# A nanobody on the strand edge and helix of a DUF5666 domain

The surface this nanobody covers has two parts: the edge of a β-strand, offering backbone hydrogen bonds, and a neighbouring helix that displays arginine, methionine and leucine. The target is a DUF5666 domain-containing protein from a Dehalococcoidia bacterium.

Target: MSIVAVALIFGSYCGGDSGETGVSEGVFEGLITSVEVRTLLDLESIEVTDDAGTSLVFHAGGQRFVEFTPSHVREHMLQGLGVIVTYRKLDDGTLYIVTIRDRPR

Starting nanobody: QVQLQESGGGLVQPGGSLRLSCAASGSISEEAEEGWYRQAPGKQREQVATIQEDMPMSYADSVKGRFTISRDNAKNTVYLQMNSLKPEDTAVYYCNADDDRREEKWRISWGQGTQVTVSS

Backbone model:
């Protein structure tokens, strides 16, 4: 006699913290295809294009990225080196950089 | 948006010749620097040759006298004539367009690459 157990997964939506909606995080990887700089040391924004040809623009938001200065970003662009961007998406659709790191080959 | 497509790669014996083409779809500024780069497995992408209006053409030392870059503006196409090919020239060849019209804004477009294999 075989007994088939059916497990019902009952999800609860009552988490007690209803105020955490409206900001999402994501990861996007590709080549840096366009850069706007704010100063010699500060990025304004970068455009990253993935292998499928999808492009997104990520804003620095006044941050300074020590390992990804404008000159370092230009070297990445010229060498065809990919990056991985972790970002926040605001309610208006604006994408802000949280981190930039090298894409493994 | 500008898309670049390389063609003309293949297998060739040492001493042979190939001509690579980089056709652009879309508008590239006439001031843009265009070029050919190559990447062998496990190595960084290196500049091979560049061309830019009103500037001397630039070549890597390893290809001077053997490779010639040129541009046909009517066809929106950049060429790399590769003569006296050596096994060391084996790589994926990429074209790019570096459209840095202002110091504050840089745009670089890359092609998908074409394989060149030089083998005896």
């Amino acid at each position: 006699m075989s007994i088939v157990a059916v497990a019902l997964i009952f999800g609860s939506y009552c988490g007690g913290d209803s105020g955490e909606t409206g900001v999402s995080e994501g990861v996007f990887e590709g080549l840096i295809t366009s850069v706007e700089v704010r100063t010699l040391l500060d990025l304004e924004s970068i455009e990253v294009t993935d292998d499928a040809g999808t492009s997104l623009v990520f804003h620095a938001g006044g941050q300074r990225f020590v390992e990804f200065t404008p000159s370092h970003v230009r070297e990445h662009m010229l060498q065809g080196l990919g990056v991985i961007v972790t970002y926040r998406k605001l309610d208006d659709g604006t994408l802000y950089i949280v981190t930039i790191r090298d894409r493994p080959r | 948006q500008v898309q670049l497509q390389e063609s003309g790669g293949g297998l060739v014996q040492p001493g042979g010749s190939l001509r690579l083409s980089c056709a652009a779809s879309g508008s590239i500024s006439e001031e843009a620097e265009e070029g050919w780069y190559r990447q062998a497995p496990g190595k960084q992408r290196e500049q091979v040759a560049t061309i830019q209006e009103d500037m001397p053409m630039s070549y890597a030392d390893s290809v001077k006298g053997r490779f010639t870059i040129s541009r046909d503006n009517a066809k929106n196409t950049v060429y790399l004539q590769m003569n006296s090919l050596k096994p060391e020239d084996t790589a994926v060849y990429y074209c790019n367009a570096d459209d840095d019209r202002r110091e504050e804004k840089w745009r670089i477009s890359w092609g998908q690459g074409t394989q060149v294999t030089v083998s005896s």

Numbering runs sequentially along each chain, without an antibody scheme. All structures here are computed, and each substitution's effect is inferred from the predicted interface rather than measured.

Initially, the binder's CDR3 residues Glu104, Trp106 and Ile108 pair backbones with target Val37, Val35 and Thr33. Binder Asp98 and Arg107 form salt bridges with target Arg74 and Glu47, while framework Trp110 lies against target Leu78. Each candidate modifies the incumbent, the best design so far, and is compared with it.

## p.Glu31Val + p.Asp98Leu + p.Trp106Glu

Following these substitutions, predicted binding is enhanced, making this candidate the incumbent. Binder Trp106 spreads over target Val35, Val37, Pro70, Arg74 and Met77. Glutamate gives up most of that packing, but keeps the backbone bonds and takes over the Arg74 salt bridge from Asp98. Leucine at 98 instead meets target Leu78, plausibly a better division of charged and nonpolar roles. CDR1 position 31 has no steady contact either way.

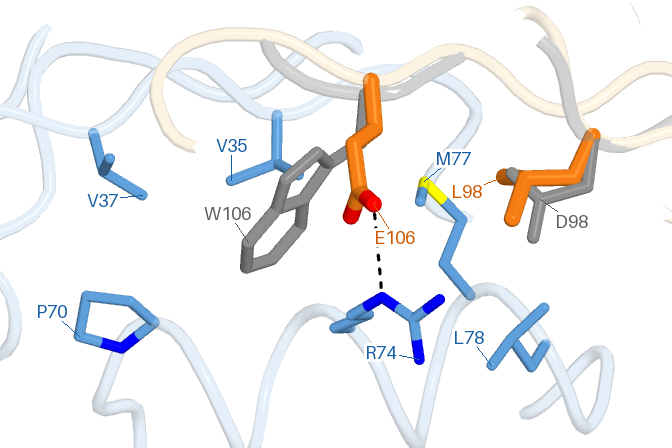
p.Trp106Glu and p.Asp98Leu near target Arg74, Met77 and Leu78, with old side chains gray, new ones orange and target residues blue. Dashes in these pictures mark polar contacts in a single prediction; the discussion ignores those that don't recur across predictions.

## p.Gln52Asp + p.Glu104Thr + p.Ile108Val

The modelled interaction with this variant suffers greatly, and its placement is uncertain. The incumbent's Ile108 packs against target Thr33, Met77 and Leu78, a space the shorter valine may underfill. However, position 104 on the paired strand also changes, as does noncontacting CDR2 position 52, so the cause is unresolved.

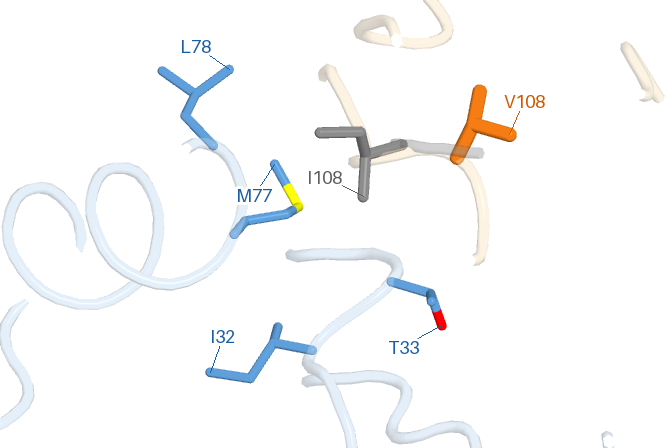
p.Ile108Val overlaid on the earlier pose, beside target Thr33, Met77 and Leu78.

## p.Glu106Tyr + p.Ile108Phe

This variant's predicted affinity sinks far below the incumbent's, with no reliable docking. Tyrosine cannot reproduce binder Glu106's salt bridge to target Arg74, and phenylalanine may be too broad for Ile108's place between strand and helix.

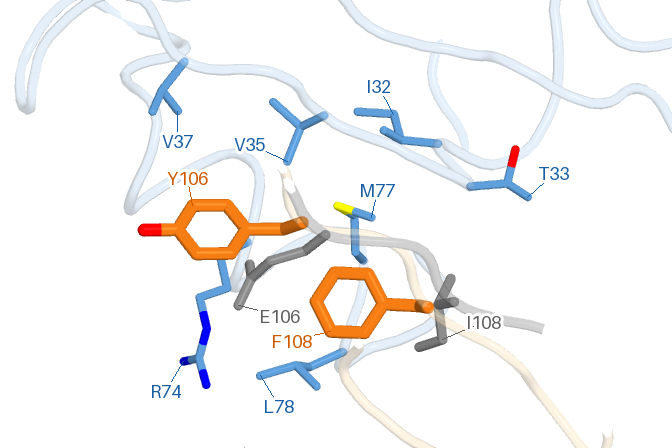
p.Glu106Tyr and p.Ile108Phe near target Thr33, Arg74 and Met77.

## p.Leu98Phe + p.Arg101Trp + p.Arg107Asn

With these substitutions, predicted binding is sharply reduced and the pose becomes doubtful. Asparagine lacks the reach and charge that binder Arg107 offers target Glu47, while a ring at 98 might crowd target Leu78. The replaced Arg101 has no steady partner.

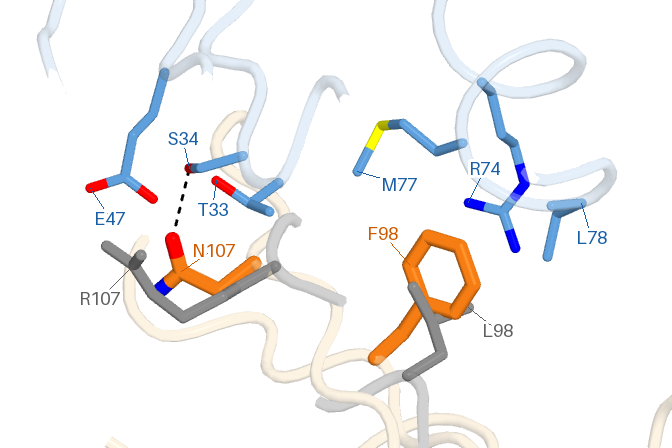
p.Leu98Phe and p.Arg107Asn near target Glu47 and Leu78.

## p.Arg101Gln + p.Glu106Ser + p.Ile108Leu

The computed interaction suffers, and the binder cannot be placed with confidence. Serine removes the charge facing target Arg74, and leucine shifts the branch point of the side chain against Met77 and Leu78. Either seems likelier to matter than noncontacting binder position 101.

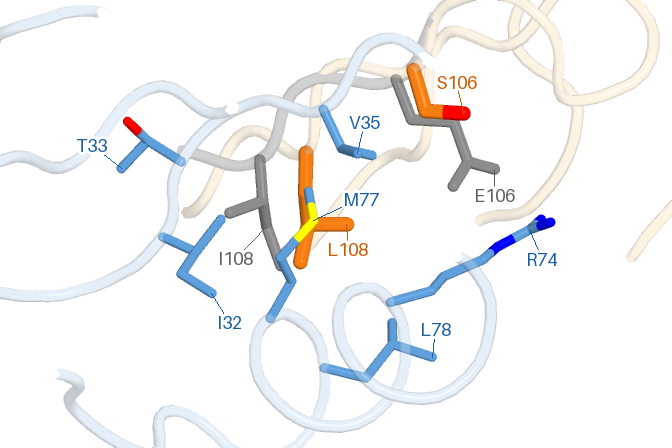
p.Glu106Ser and p.Ile108Leu near target Arg74, Met77 and Leu78.

## p.Arg101Tyr + p.Arg107Gln + p.Ile108Asp

Affinity probably falls far below the incumbent's, and no dependable complex emerges. Aspartate at 108 would put a charge against nonpolar target Met77 and Leu78, which is usually costly. Glutamine also forfeits the salt bridge to target Glu47, while tyrosine replaces a residue without steady contacts.

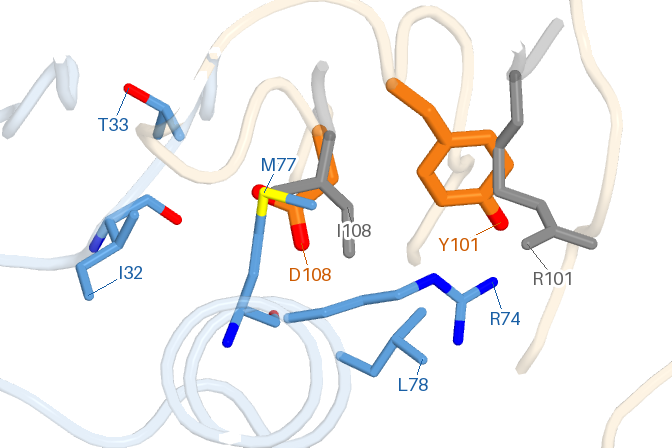
p.Ile108Asp and p.Arg101Tyr overlaid on the earlier pose, with target Arg74, Met77 and Leu78.

## p.Leu98Glu + p.Arg107Glu

Following this pair, predicted binding drops steeply, leaving the geometry uncertain. In the incumbent's pose, one new carboxylate would face hydrophobic target Leu78, and the other could turn attraction to target Glu47 into repulsion.

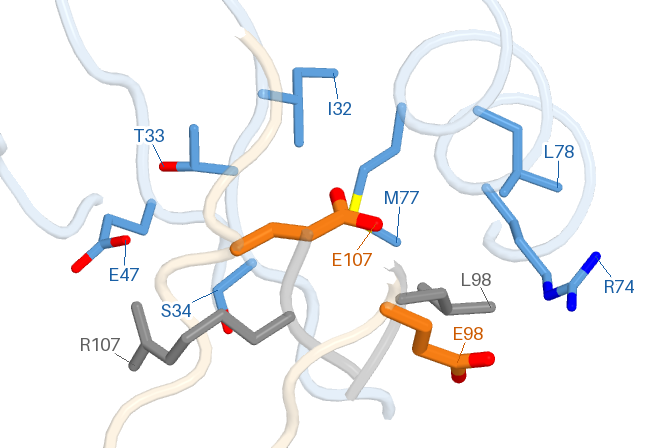
p.Arg107Glu and p.Leu98Glu overlaid on the earlier pose, near target Glu47 and Leu78.

## p.Lys105Gln + p.Ile108His

The modelled interaction suffers badly and yields no trustworthy pose. Binder Lys105 only grazes target Ser34 through Glu36, so suspicion falls more on histidine, a flat, polar replacement for Ile108 against target Met77 and Leu78.

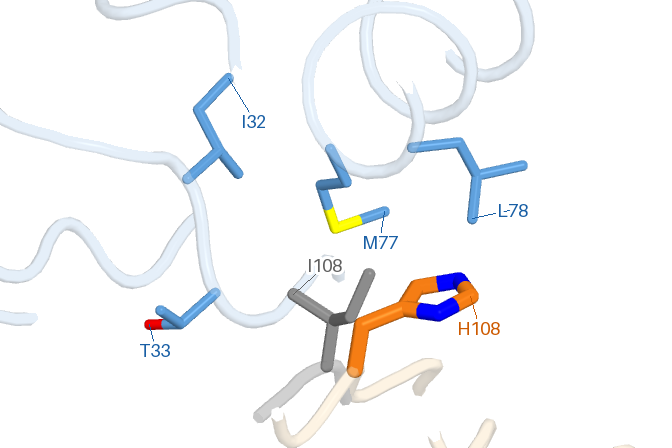
p.Ile108His beside target Thr33, Met77 and Leu78.

## p.Ala32Leu + p.Arg101Val + p.Arg107His

This variant's predicted affinity rises far above the incumbent's, and it takes over. Histidine loses the salt bridge to target Glu47 and merely brushes the surface, while binder positions 32 and 101 have no steady contact before or after. The gains appear elsewhere: binder Glu33 packs against target Leu78, Asn96 hydrogen-bonds to Leu78's backbone, and Leu98 reaches target Arg74. The loops may sit better on the helix, though no single substitution can be credited.

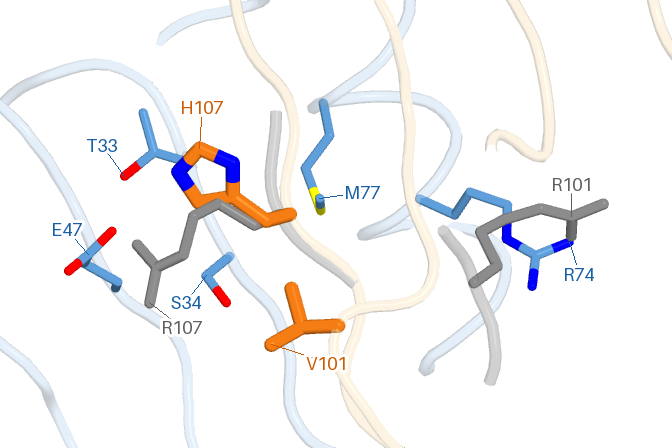
p.Arg107His and p.Arg101Val with target Ser34, Glu47 and Arg74.

## p.Leu98Trp + p.Glu104Met + p.Ile108Gln

After these substitutions, predicted binding is much reduced and the docking is unreliable. Tryptophan may overfill Leu98's place against target Arg74 and Leu78, while glutamine brings a polar amide to Ile108's largely nonpolar site. Methionine could in principle preserve the backbone pairing with target Val37.

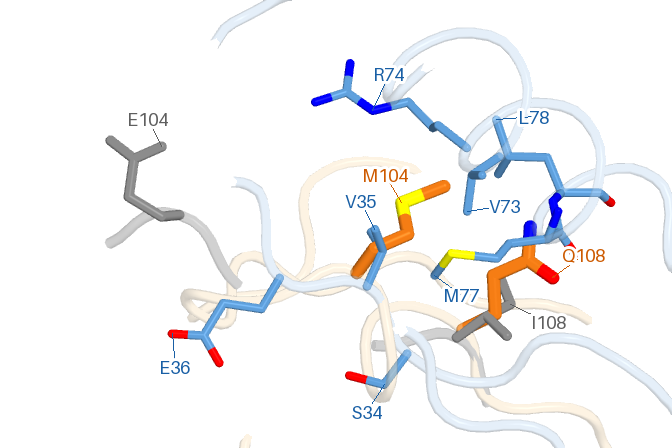
p.Glu104Met and p.Ile108Gln overlaid on the earlier pose, near target Glu36, Met77 and Leu78.

## p.Asn96Ile + p.Ile108His

The computed interaction suffers heavily, without a credible pose. Isoleucine's side chain cannot supply binder Asn96's hydrogen bond to the target Leu78 backbone, and histidine again replaces the aliphatic packing at 108.

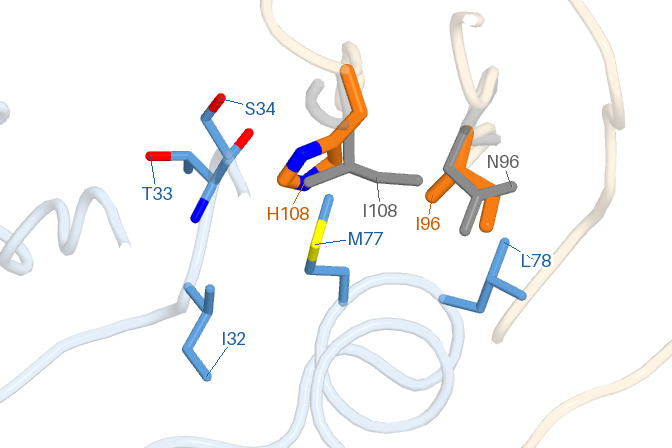
p.Ile108His and p.Asn96Ile overlaid on the earlier pose, near target Met77 and Leu78.

## p.Glu104Thr + p.His107Arg

Affinity probably rises above the incumbent's, and both substitutions are carried forward. Binder Thr104 keeps the backbone pairing and packing with target Val37 and adds a hydrogen bond to target Glu36. A hydroxyl plausibly suits that acidic neighbour better than another carboxylate. The restored Arg107 rests against target Ser34, without regaining its salt bridge here.

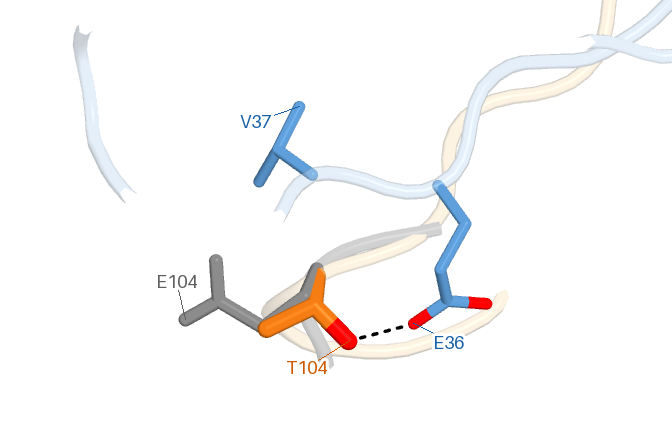
p.Glu104Thr beside target Glu36 and Val37.

## p.Leu32Val + p.Asn96Lys + p.Arg102Asn

Following these substitutions, predicted binding is greatly reduced. Lysine at 96 loses the hydrogen bond to target Leu78, and binder Glu33 and Tyr37 also stop packing there, suggesting a looser hold on the helix. Position 32 gives up a glancing touch on target Arg74, and position 102 loses the incumbent's salt bridge to target Glu36.

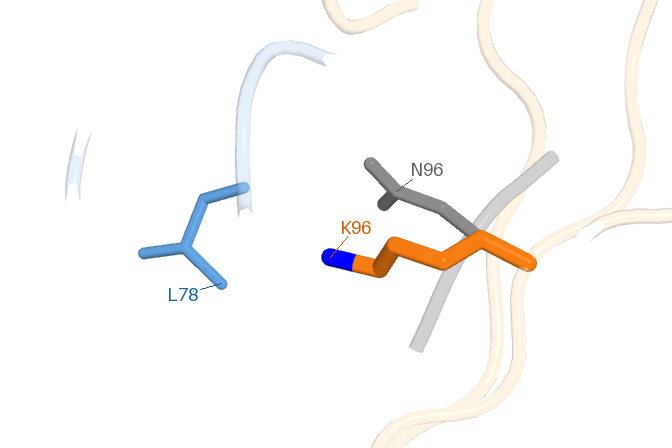
p.Asn96Lys beside target Leu78.

## p.Arg107Leu + p.Ile108Leu

The modelled interaction suffers severely. Leucine at 107 still packs against target Ser34. At 108 it keeps target Thr33 and Met77 but misses Leu78, and binder Asn96 and Trp110 lose Leu78 too. Isoleucine's branching may therefore matter beyond its hydrophobicity, although the lost charge at 107 could contribute.

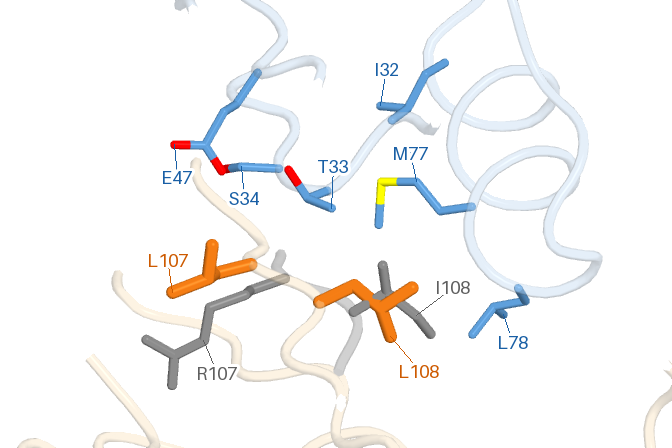
p.Ile108Leu and p.Arg107Leu near target Ser34, Met77 and Leu78.

## p.Met55Gly + p.Met57Ile + p.Ser58Asp

This variant's affinity probably sinks below the incumbent's. None of these CDR2 positions steadily touches the target, before or after, so direct contacts do not explain the result. Binder Glu33 and Leu98 lose packing against target Leu78 and Arg74 respectively, hinting at an indirect effect.

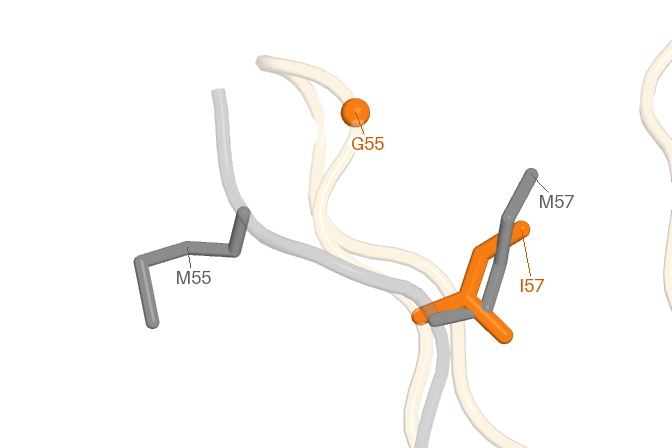
p.Met55Gly and p.Met57Ile, with the old binder overlaid on the new pose and no target residue close enough to draw.

## p.Thr104Asn + p.Glu106Leu + p.Ile108Leu

With these substitutions, predicted binding falls sharply even though the backbone pairing survives. Asparagine loses the hydrogen bond to target Glu36, and leucine at 106 trades the salt bridge for packing against target Val35 and Arg74. Binder Leu108 again misses target Leu78, as do Asn96 and Trp110. Strand pairing alone appears insufficient.

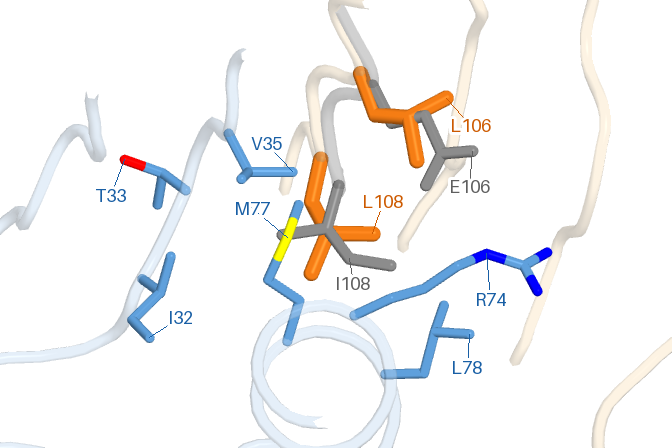
p.Glu106Leu and p.Ile108Leu near target Val35, Arg74 and Leu78.

## p.Val31Ala + p.Glu33Ile + p.Arg102Thr

The computed interaction suffers greatly. Although more hydrophobic, isoleucine loses binder Glu33's packing against target Leu78, and Asn96's hydrogen bond there disappears. Binder positions 102 and 104 lose their polar links to target Glu36, while 31 remains out of contact. Arg107 regains its salt bridge to target Glu47, apparently without compensating.

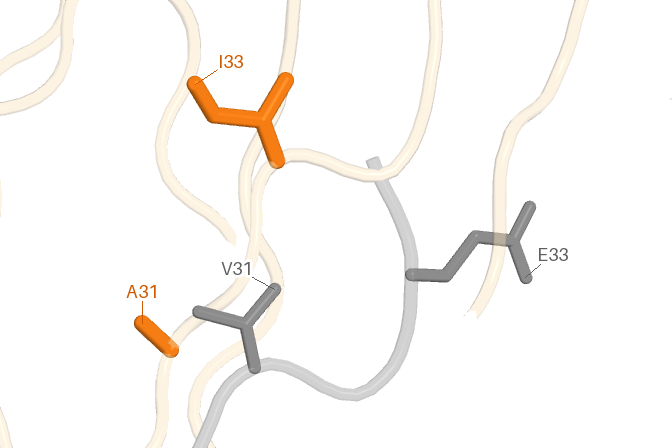
p.Glu33Ile and p.Val31Ala, with the old binder overlaid on the new pose and no target residue near enough to show.

## p.Leu32Asp + p.Arg102Glu + p.Thr104Lys

Predicted affinity sinks far below the incumbent's. Lysine reaches the backbone of target Arg38, but neither it nor Glu102 keeps the previous bond to target Glu36. Aspartate at 32 finds no steady partner. Binder Glu33 and Asn96 release target Leu78 and Leu98 leaves Arg74, again suggesting a weakened grip on the helix.

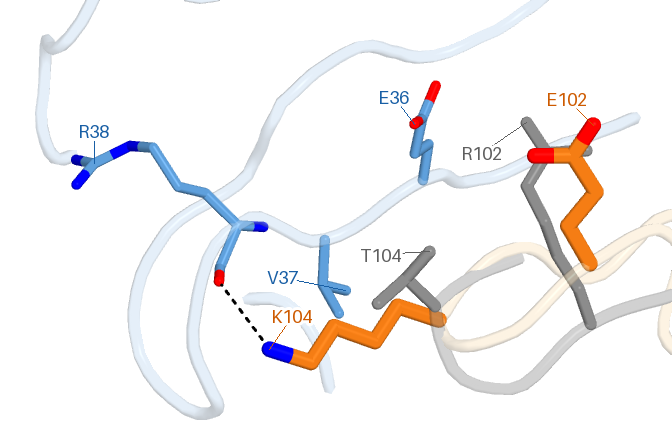
p.Thr104Lys and p.Arg102Glu near target Glu36, Val37 and Arg38.

## p.Pro56Ile + p.Asp99Tyr + p.Arg102Thr

Following these substitutions, predicted binding is enhanced, and this candidate becomes the incumbent. None of the new residues steadily contacts the target, and the salt bridge from binder position 102 to target Glu36 proves dispensable in this combination. Framework Gln44 gains a hydrogen bond to the target Arg105 backbone, framework Gln47 bonds to target Gln79, and binder Lys105 packs against Glu36. The benefit is presumably indirect.

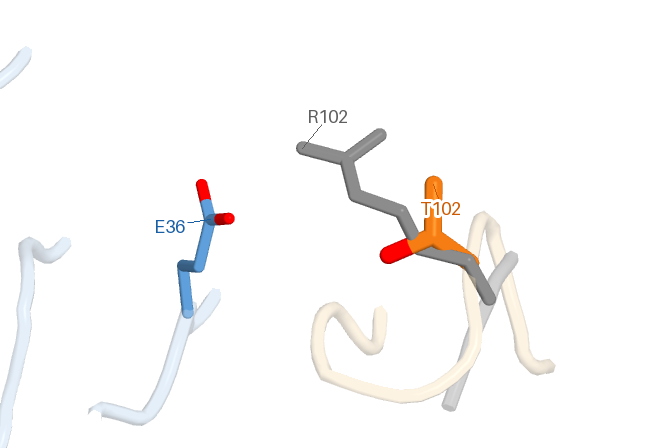
p.Arg102Thr near target Glu36.

## What the predictions favor on this target

That last candidate is the best overall, with a confidently modelled interface and predicted binding far above the starting nanobody's.

Final design: QVQLQESGGGLVQPGGSLRLSCAASGSISEVLEEGWYRQAPGKQREQVATIQEDMIMSYADSVKGRFTISRDNAKNTVYLQMNSLKPEDTAVYYCNALYDVTETKERISWGQGTQVTVSS

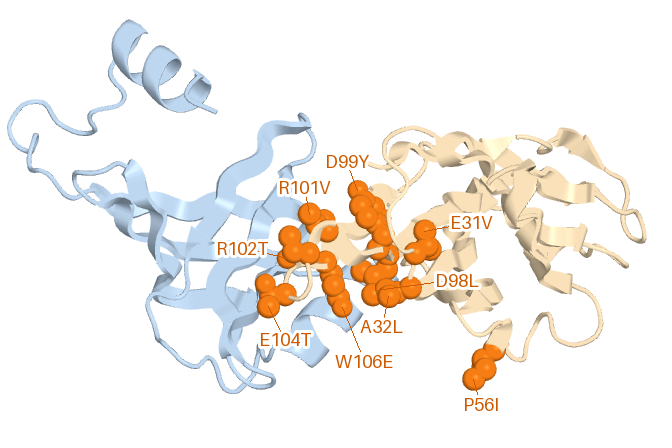
The final complex, with the target pale blue, the binder pale orange and side chains that differ from the start as orange spheres.

The predictions favor a CDR3 that pairs with the target strand while holding the helix. Along the strand, that means a small hydroxyl at binder 104 for target Glu36, glutamate at 106 for target Arg74, and isoleucine at 108 against target Thr33, Met77 and Leu78. Every candidate replacing Ile108 fares worse, though always with other substitutions present. Arg107 bridges to target Glu47 in the final model, but improvements also occur without that bridge.

Target Leu78 is the hub. The favored arrangement surrounds it with aliphatic Leu98, an Asn96 amide bonded to its backbone, and packing from binder Glu33, Tyr37 and Trp110. Binder positions 101 and 102 appear more accommodating. The predictions discourage rings or charges at 98, reshaping or adding polarity at 108, removing the acid at 106, and gaining a peripheral contact at the expense of the hold on Leu78.